User: What surface of the target, a DUF493 domain-containing protein from Campylobacter, does this nanobody cover?
Target sequence: MANICDLNGKPDIKYPIFWEYKVIFDASEDANAKISQIVKDREHKVKFSKFSKDEKYASYDVSVLVFSEEERLEIFSALKHSAKYVL
Starting nanobody: QVQLQESGGGLVQAGGSLRLSCAASGTIFEILGTGWYRQAPGKEREFVATIDRRGYTRYADSVKGRFTISRDNAKNTVYLQMNSLKPEDTAVYYCAVVVRLKSGGTTSEAYWGQGTQVTVSS

Computed backbone of the complex, before any changes:
Amino acid sequence: MANICDLNGKPDIKYPIFWEYKVIFDASEDANAKISQIVKDREHKVKFSKFSKDEKYASYDVSVLVFSEEERLEIFSALKHSAKYVL
Amino acid sequence: QVQLQESGGGLVQAGGSLRLSCAASGTIFEILGTGWYRQAPGKEREFVATIDRRGYTRYADSVKGRFTISRDNAKNTVYLQMNSLKPEDTAVYYCAVVVRLKSGGTTSEAYWGQGTQVTVSS
Repeated sequence: MANICDLNGKPDIKYPIFWEYKVIFDASEDANAKISQIVKDREHKVKFSKFSKDEKYASYDVSVLVFSEEERLEIFSALKHSAKYVL
Repeated sequence: QVQLQESGGGLVQAGGSLRLSCAASGTIFEILGTGWYRQAPGKEREFVATIDRRGYTRYADSVKGRFTISRDNAKNTVYLQMNSLKPEDTAVYYCAVVVRLKSGGTTSEAYWGQGTQVTVSS
């Protein structure tokens, strides 16, 4: 049985909205600098969340004001290219 | 708490121009950004243009080079200059403003105008 919700092909997001990305970088990286290069002058907040159990990785909550799905997905793609993981 | 007044819509022939205005008033500490959206009959509302707090702009691909968003901070007013209009631009145009209501607050709210009709005849 396909347990994929065919009726949920896209999230029903009402823009404009502050969207929250959760991103993971190597603990040795300057995550704030990399995130800043991606979000640039957009209204945003970056908050450290926690280290991984072995302290190899650091996670951050990145809240960004976005005005469209295209913008939201552009930021997601840029974060995914730069970060170790994006959740 | 915040009121938006849209104006400038109307009927125009293809190739013509219109300038929309979105004036914000009420209890506002800071405007974080303003966006224009449009909705044609039977279609989903779509993004048109935005200007953020620092004055940087973004446009939907369908309007790049024809529409220009600008801001007059003294009047808390955002404008959408629409040139080279096409019948496909026919829609109700809405502005949305994201504001911070008080100093030191972490909350923001989006407010919407009532919409203004733009009709482009061929």

Expert: It covers a hydrophobic patch formed by the target's Y15, P16, F18, L65 and F67, bordered by a charged loop (D41, R42, E43) and an acidic helix (E70, E71, E74). Numbering is sequential along each chain, without an antibody scheme. All structures and binding outcomes here are computed predictions, not measurements. Each step is compared with the reference, the best design so far.

User: What does V98E in the nanobody's CDR3 do?

Expert: It is predicted to diminish binding sharply. V98 rests against the target's P16 and L65, and with glutamate the model finds no reliable pose. Burying a charge there is probably costly. Valine stays.

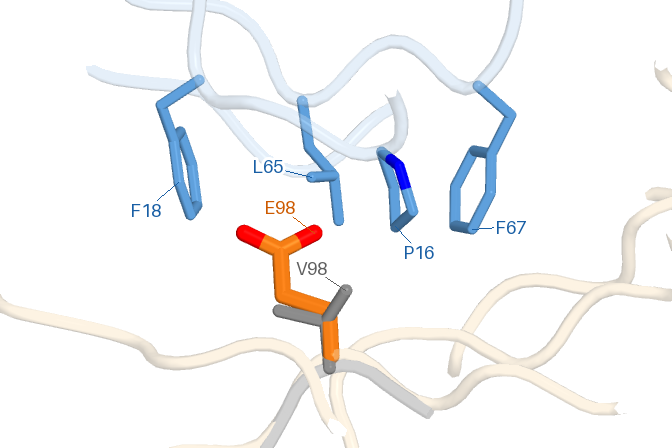
V98E overlaid on the reference pose near P16, F18, L65 and F67, with the old side chain gray, the new one orange and target residues blue. Each close-up shows one of several predicted models, with close polar atoms joined by dashes; some don't hold up in repeat predictions, and the text doesn't count them.

User: And T106Y, also in CDR3?

Expert: Predicted binding is essentially unchanged. Threonine only grazes the target's K45, and tyrosine finds no lasting partner, so the edit is dropped.

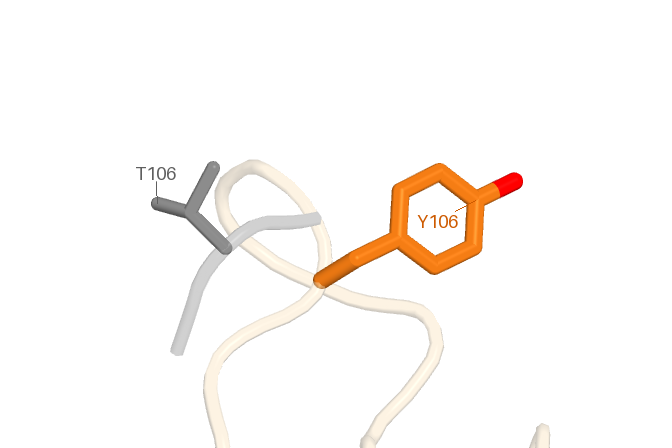
T106Y, with no target residue near enough to draw.

User: What about G104E with A110Y in that loop?

Expert: The pair is predicted to boost binding and joins the reference. Position 104 has no stable target contact before or after. A110 merely brushes the target's P16, whereas tyrosine lies against P16 and I17 and hydrogen-bonds to the F18 backbone. That could explain the gain, but neither edit is tested alone.

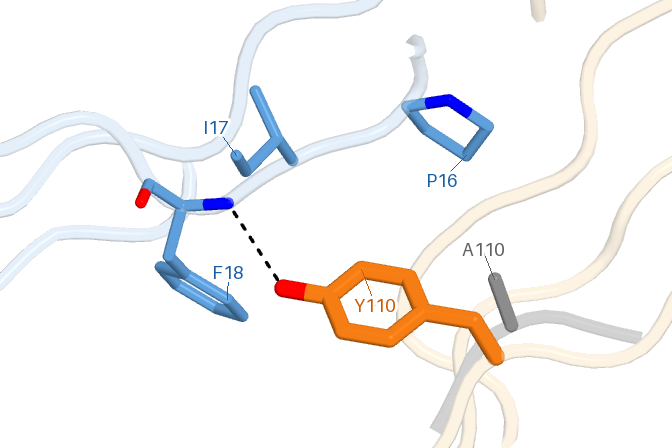
A110Y beside the target's P16, I17 and F18.

User: How does V98T fare?

Expert: The variant is predicted to bind far more weakly, and valine remains. No dependable pose replaces the contacts with the target's P16 and L65. Threonine nearly matches valine's shape, so this site seems to reject polarity even without a charge.

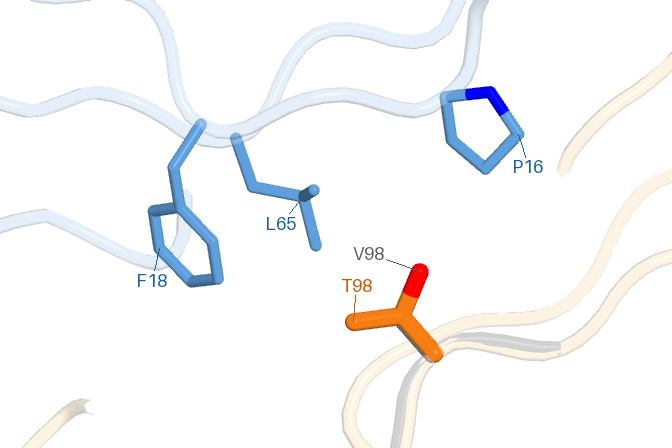
V98T overlaid on the reference pose near P16, F18 and L65.

User: Suppose G33P in CDR1 accompanies R58L in CDR2?

Expert: That design is predicted to bind much worse and is discarded. G33 just reaches the target's F67, while R58 forms salt bridges with E71 and E74 despite the like-charged R42 nearby. The variant has no convincing pose. Proline may strain the backbone, and leucine cannot pair with acids, so either could be responsible.

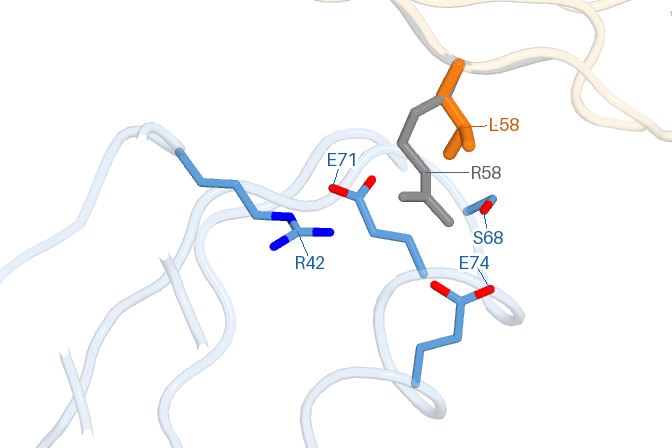
R58L overlaid on the reference pose near R42, S68, E71 and E74.

User: What happens with T57I in CDR2?

Expert: It is predicted to boost binding greatly and is carried forward. Neither side chain holds a target contact, so the effect appears indirect. The nanobody's Y37 trades the target's Y15 for F67, D52 gains a hydrogen bond to the E43 backbone, Y56 meets K40, and R58 loses its E74 salt bridge. Isoleucine may steady CDR2, though the contacts leave the cause open.

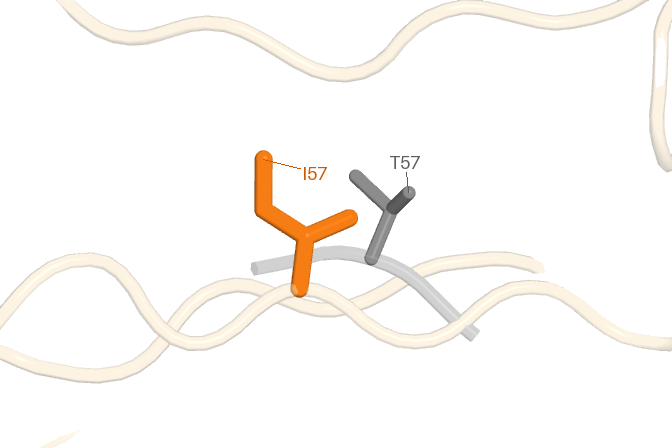
T57I, with no target residue within drawing range.

User: And Y110T in CDR3?

Expert: The design is predicted to bind about as tightly, so tyrosine stays. Threonine retains the target's P16 but gives up I17 and the F18 hydrogen bond, and the nanobody's A96 leaves P16. Tyrosine's extra contacts look dispensable in this background.

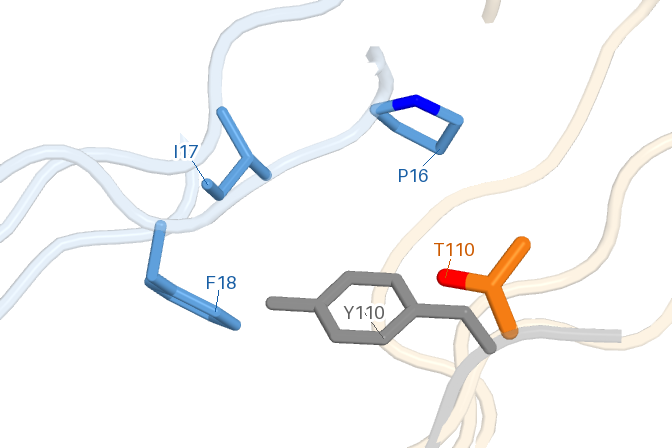
Y110T beside P16, I17 and F18.

User: What does R53S in CDR2 do?

Expert: This edit is predicted to diminish binding severely and is not kept. Arginine forms a salt bridge with the target's E43. Serine still touches E43 and hydrogen-bonds to its backbone, but offers no charge. Among other shifts, the nanobody's R54 loses its bridge to D41 while R58 regains E74. The acidic loop seems to favor a positive partner at 53.

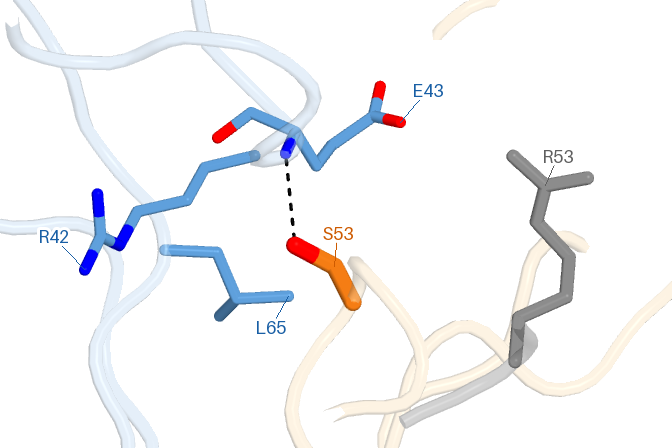
R53S near R42, E43 and L65, with the old binder overlaid on the new pose.

User: How about R54Q in CDR2 with Y110L in CDR3?

Expert: Together they are predicted to diminish binding greatly, so both are dropped. In the reference, R54 pairs with the target's D41, and Y110 contacts P16, I17 and F18. The variant gives no trustworthy pose. Threonine's tolerance at 110 casts some suspicion on R54Q, but leucine could behave differently.

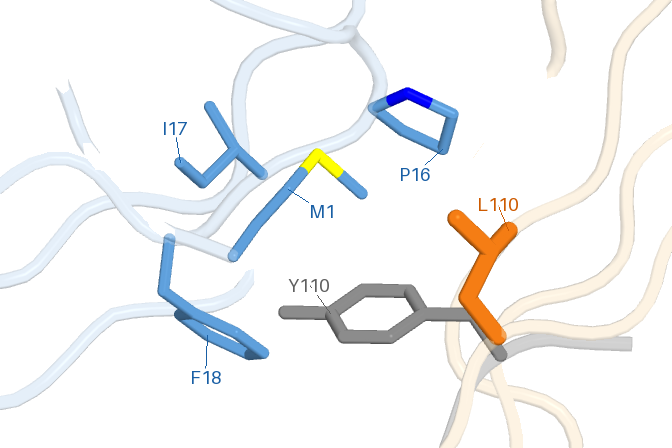
Y110L with the target's M1, P16, I17 and F18.

User: What comes of D52Q in CDR2?

Expert: The variant is predicted to bind more tightly and becomes the reference. Glutamine keeps aspartate's hydrogen bond to the target's E43 backbone, adds one to the L65 backbone, and nestles against R42, L65 and F67. Its longer reach and the removal of a negative charge near E43 probably help. The nanobody's R54 loses its D41 salt bridge, and R58 swaps an L65 hydrogen bond for a bridge to E74.

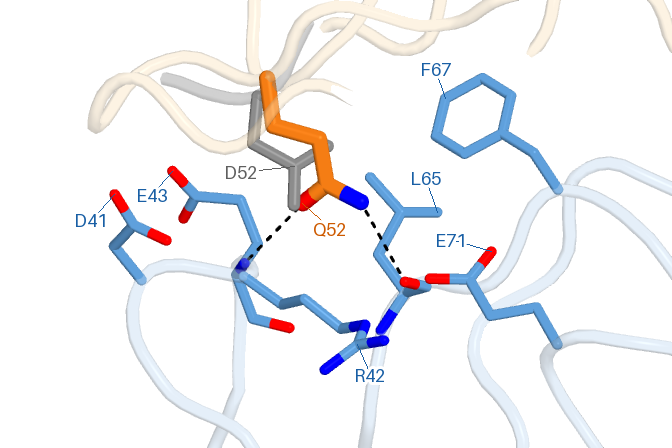
D52Q among D41, R42, E43, L65, F67 and E71.

User: And Q52F at the same position?

Expert: It is predicted to bind worse, leaving glutamine in place. Phenylalanine touches the same target residues, R42, L65 and F67, but both backbone hydrogen bonds disappear. Filling the space apparently cannot substitute for satisfying those polar groups.

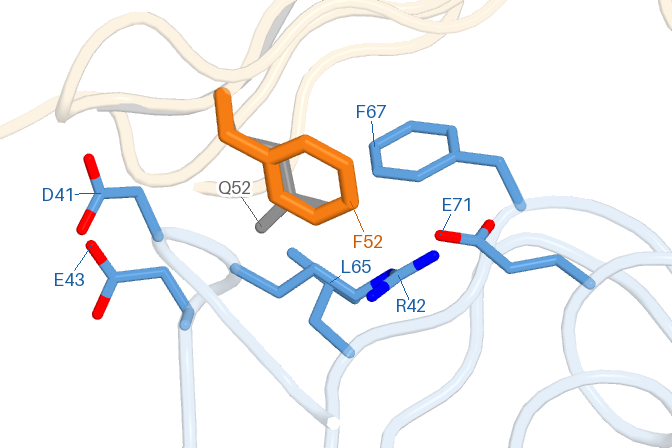
Q52F among D41, R42, E43, L65, F67 and E71.

User: What about Q52Y with G35M in CDR1?

Expert: This combination is predicted to bind more weakly and is set aside. Tyrosine keeps the packing and the hydrogen bond to the target's L65, but exchanges the E43 bond for one to E71. Methionine presses on Y15 and F67, where glycine only skims F67. Meanwhile the nanobody's framework residue Y37 loses P16 and F67, perhaps through crowding. The two edits' effects cannot be separated.

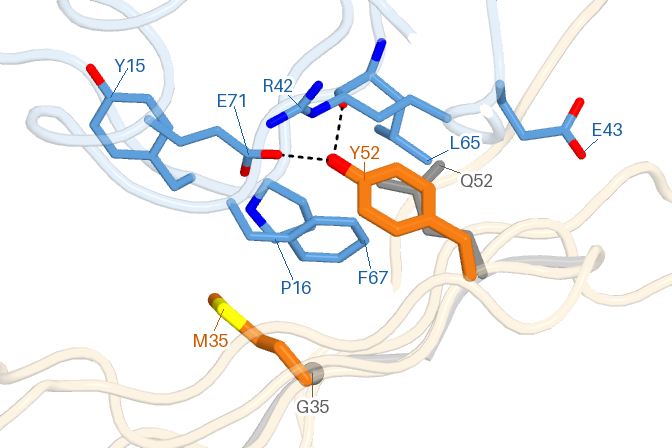
Q52Y and G35M with Y15, P16, R42, E43, L65, F67 and E71.

User: How does R54Y in CDR2 fare?

Expert: Predicted binding hardly moves, and arginine stays. R54 now leans on the target's D41 without a salt bridge, and tyrosine only brushes D41 and E43. This reference does not seem to need a charge here.

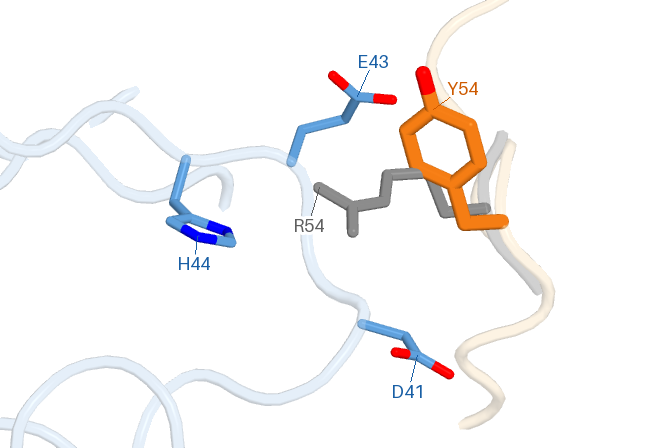
R54Y near D41, E43 and H44.

User: And L32I in CDR1 with R54K in CDR2?

Expert: The pair is predicted to bind about equally well and is not adopted. Isoleucine keeps leucine's contact with the target's E43 but loses F18, while lysine loosens the contact with D41. Both conservative swaps appear tolerable together.

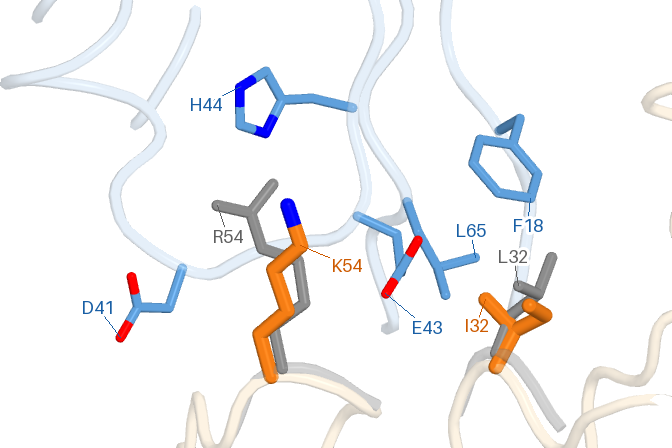
L32I and R54K near F18, D41, E43, H44 and L65.

User: What do Y56W and R58K in CDR2 do?

Expert: They are predicted to diminish binding drastically, so the reference stands. Y56 lies against the target's D41 and R42 with hydrogen bonds to both, and R58 engages E71 and E74. In the variant the pose shifts, putting tryptophan on F18 and K45 and lysine on L65. A bulkier ring or a shorter basic side chain could each upset the fit.

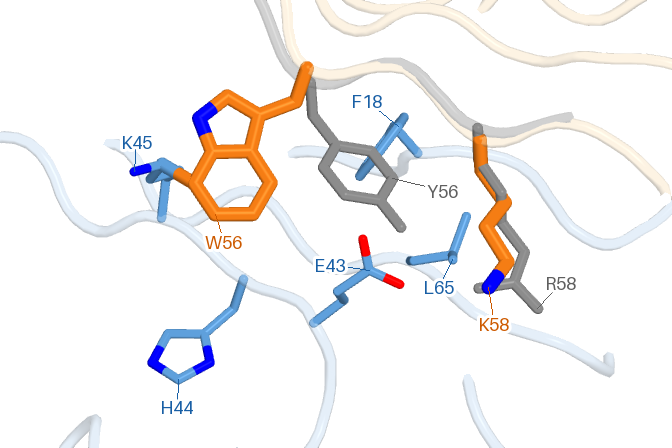
Y56W and R58K near F18, E43, H44, K45 and L65, with the old binder overlaid on the new pose.

User: What about G33E in CDR1?

Expert: The variant is predicted to bind far worse and is rejected. Glycine sits just within reach of the target's L65 and F67, and glutamate yields no credible pose. There is probably little room here, particularly for a charge, which also fits the earlier G33P variant.

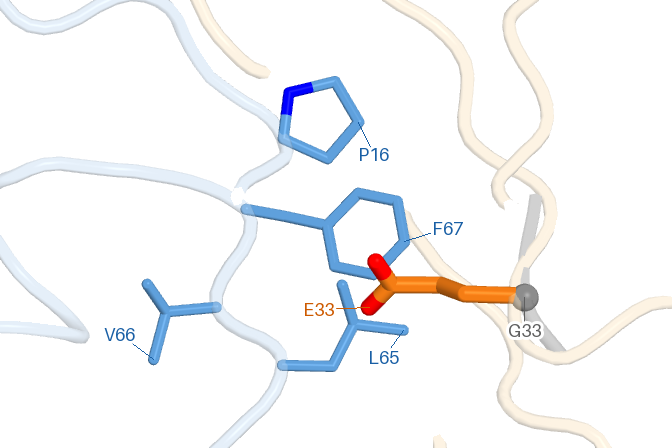
G33E overlaid on the reference pose near P16, L65, V66 and F67.

User: And T50N with Y56F, both in CDR2?

Expert: Predicted binding stays level, and neither edit is retained. Asparagine touches the target's F67 as threonine does. Phenylalanine still lies against D41 and R42 without the hydrogen bonds, suggesting that the ring matters more than the hydroxyl.

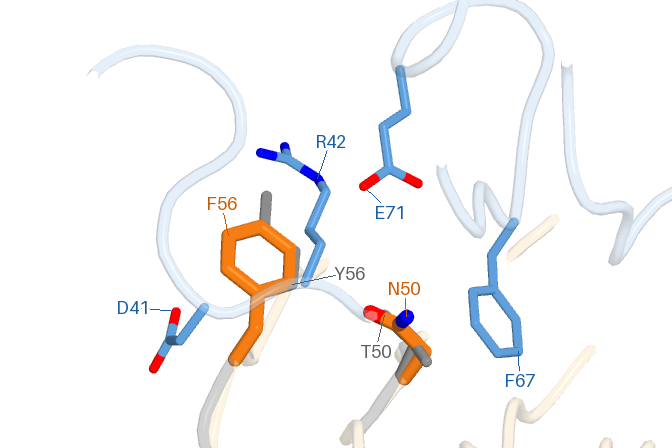
Y56F and T50N near D41, R42, F67 and E71.

User: Which design is best overall?

Expert: The one carrying D52Q, T57I, G104E and A110Y is predicted to bind far more tightly than the start, with a confidently modeled interface.
Final sequence: QVQLQESGGGLVQAGGSLRLSCAASGTIFEILGTGWYRQAPGKEREFVATIQRRGYIRYADSVKGRFTISRDNAKNTVYLQMNSLKPEDTAVYYCAVVVRLKSEGTTSEYYWGQGTQVTVSS

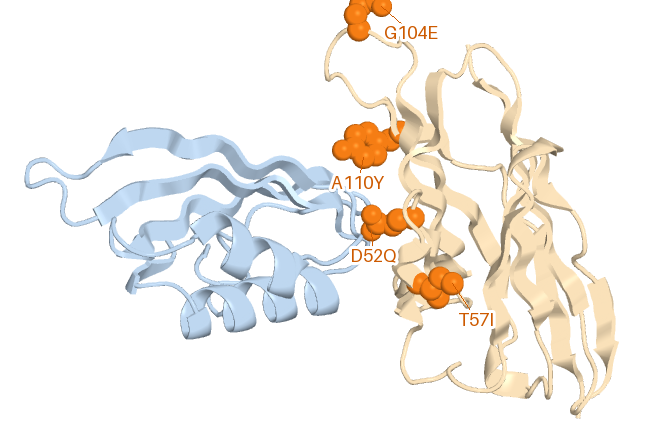
The final complex, with the target pale blue, the nanobody pale orange and changed side chains as orange spheres.

User: What does this target want from a binder?

Expert: The predictions favor nonpolar cover over the target's P16, L65 and F67, supplied by the nanobody's V98 and framework aromatics Y37, F47 and W112, with glycine leaving room at 33. Along the charged edge, they favor glutamine at 52 to reach the E43 and L65 backbones, and arginine at 53 to pair with E43. Isoleucine at 57 appears to help indirectly. A tyrosine-sized ring at 56 against D41 and R42, and arginine at 58 facing the acidic helix, look worth preserving, although they change only in paired edits.

Positions 54, 106 and 110 tolerate some substitutions. The predictions argue against polar side chains at 98, glutamate at 33, phenylalanine at 52 and losing the positive charge at 53.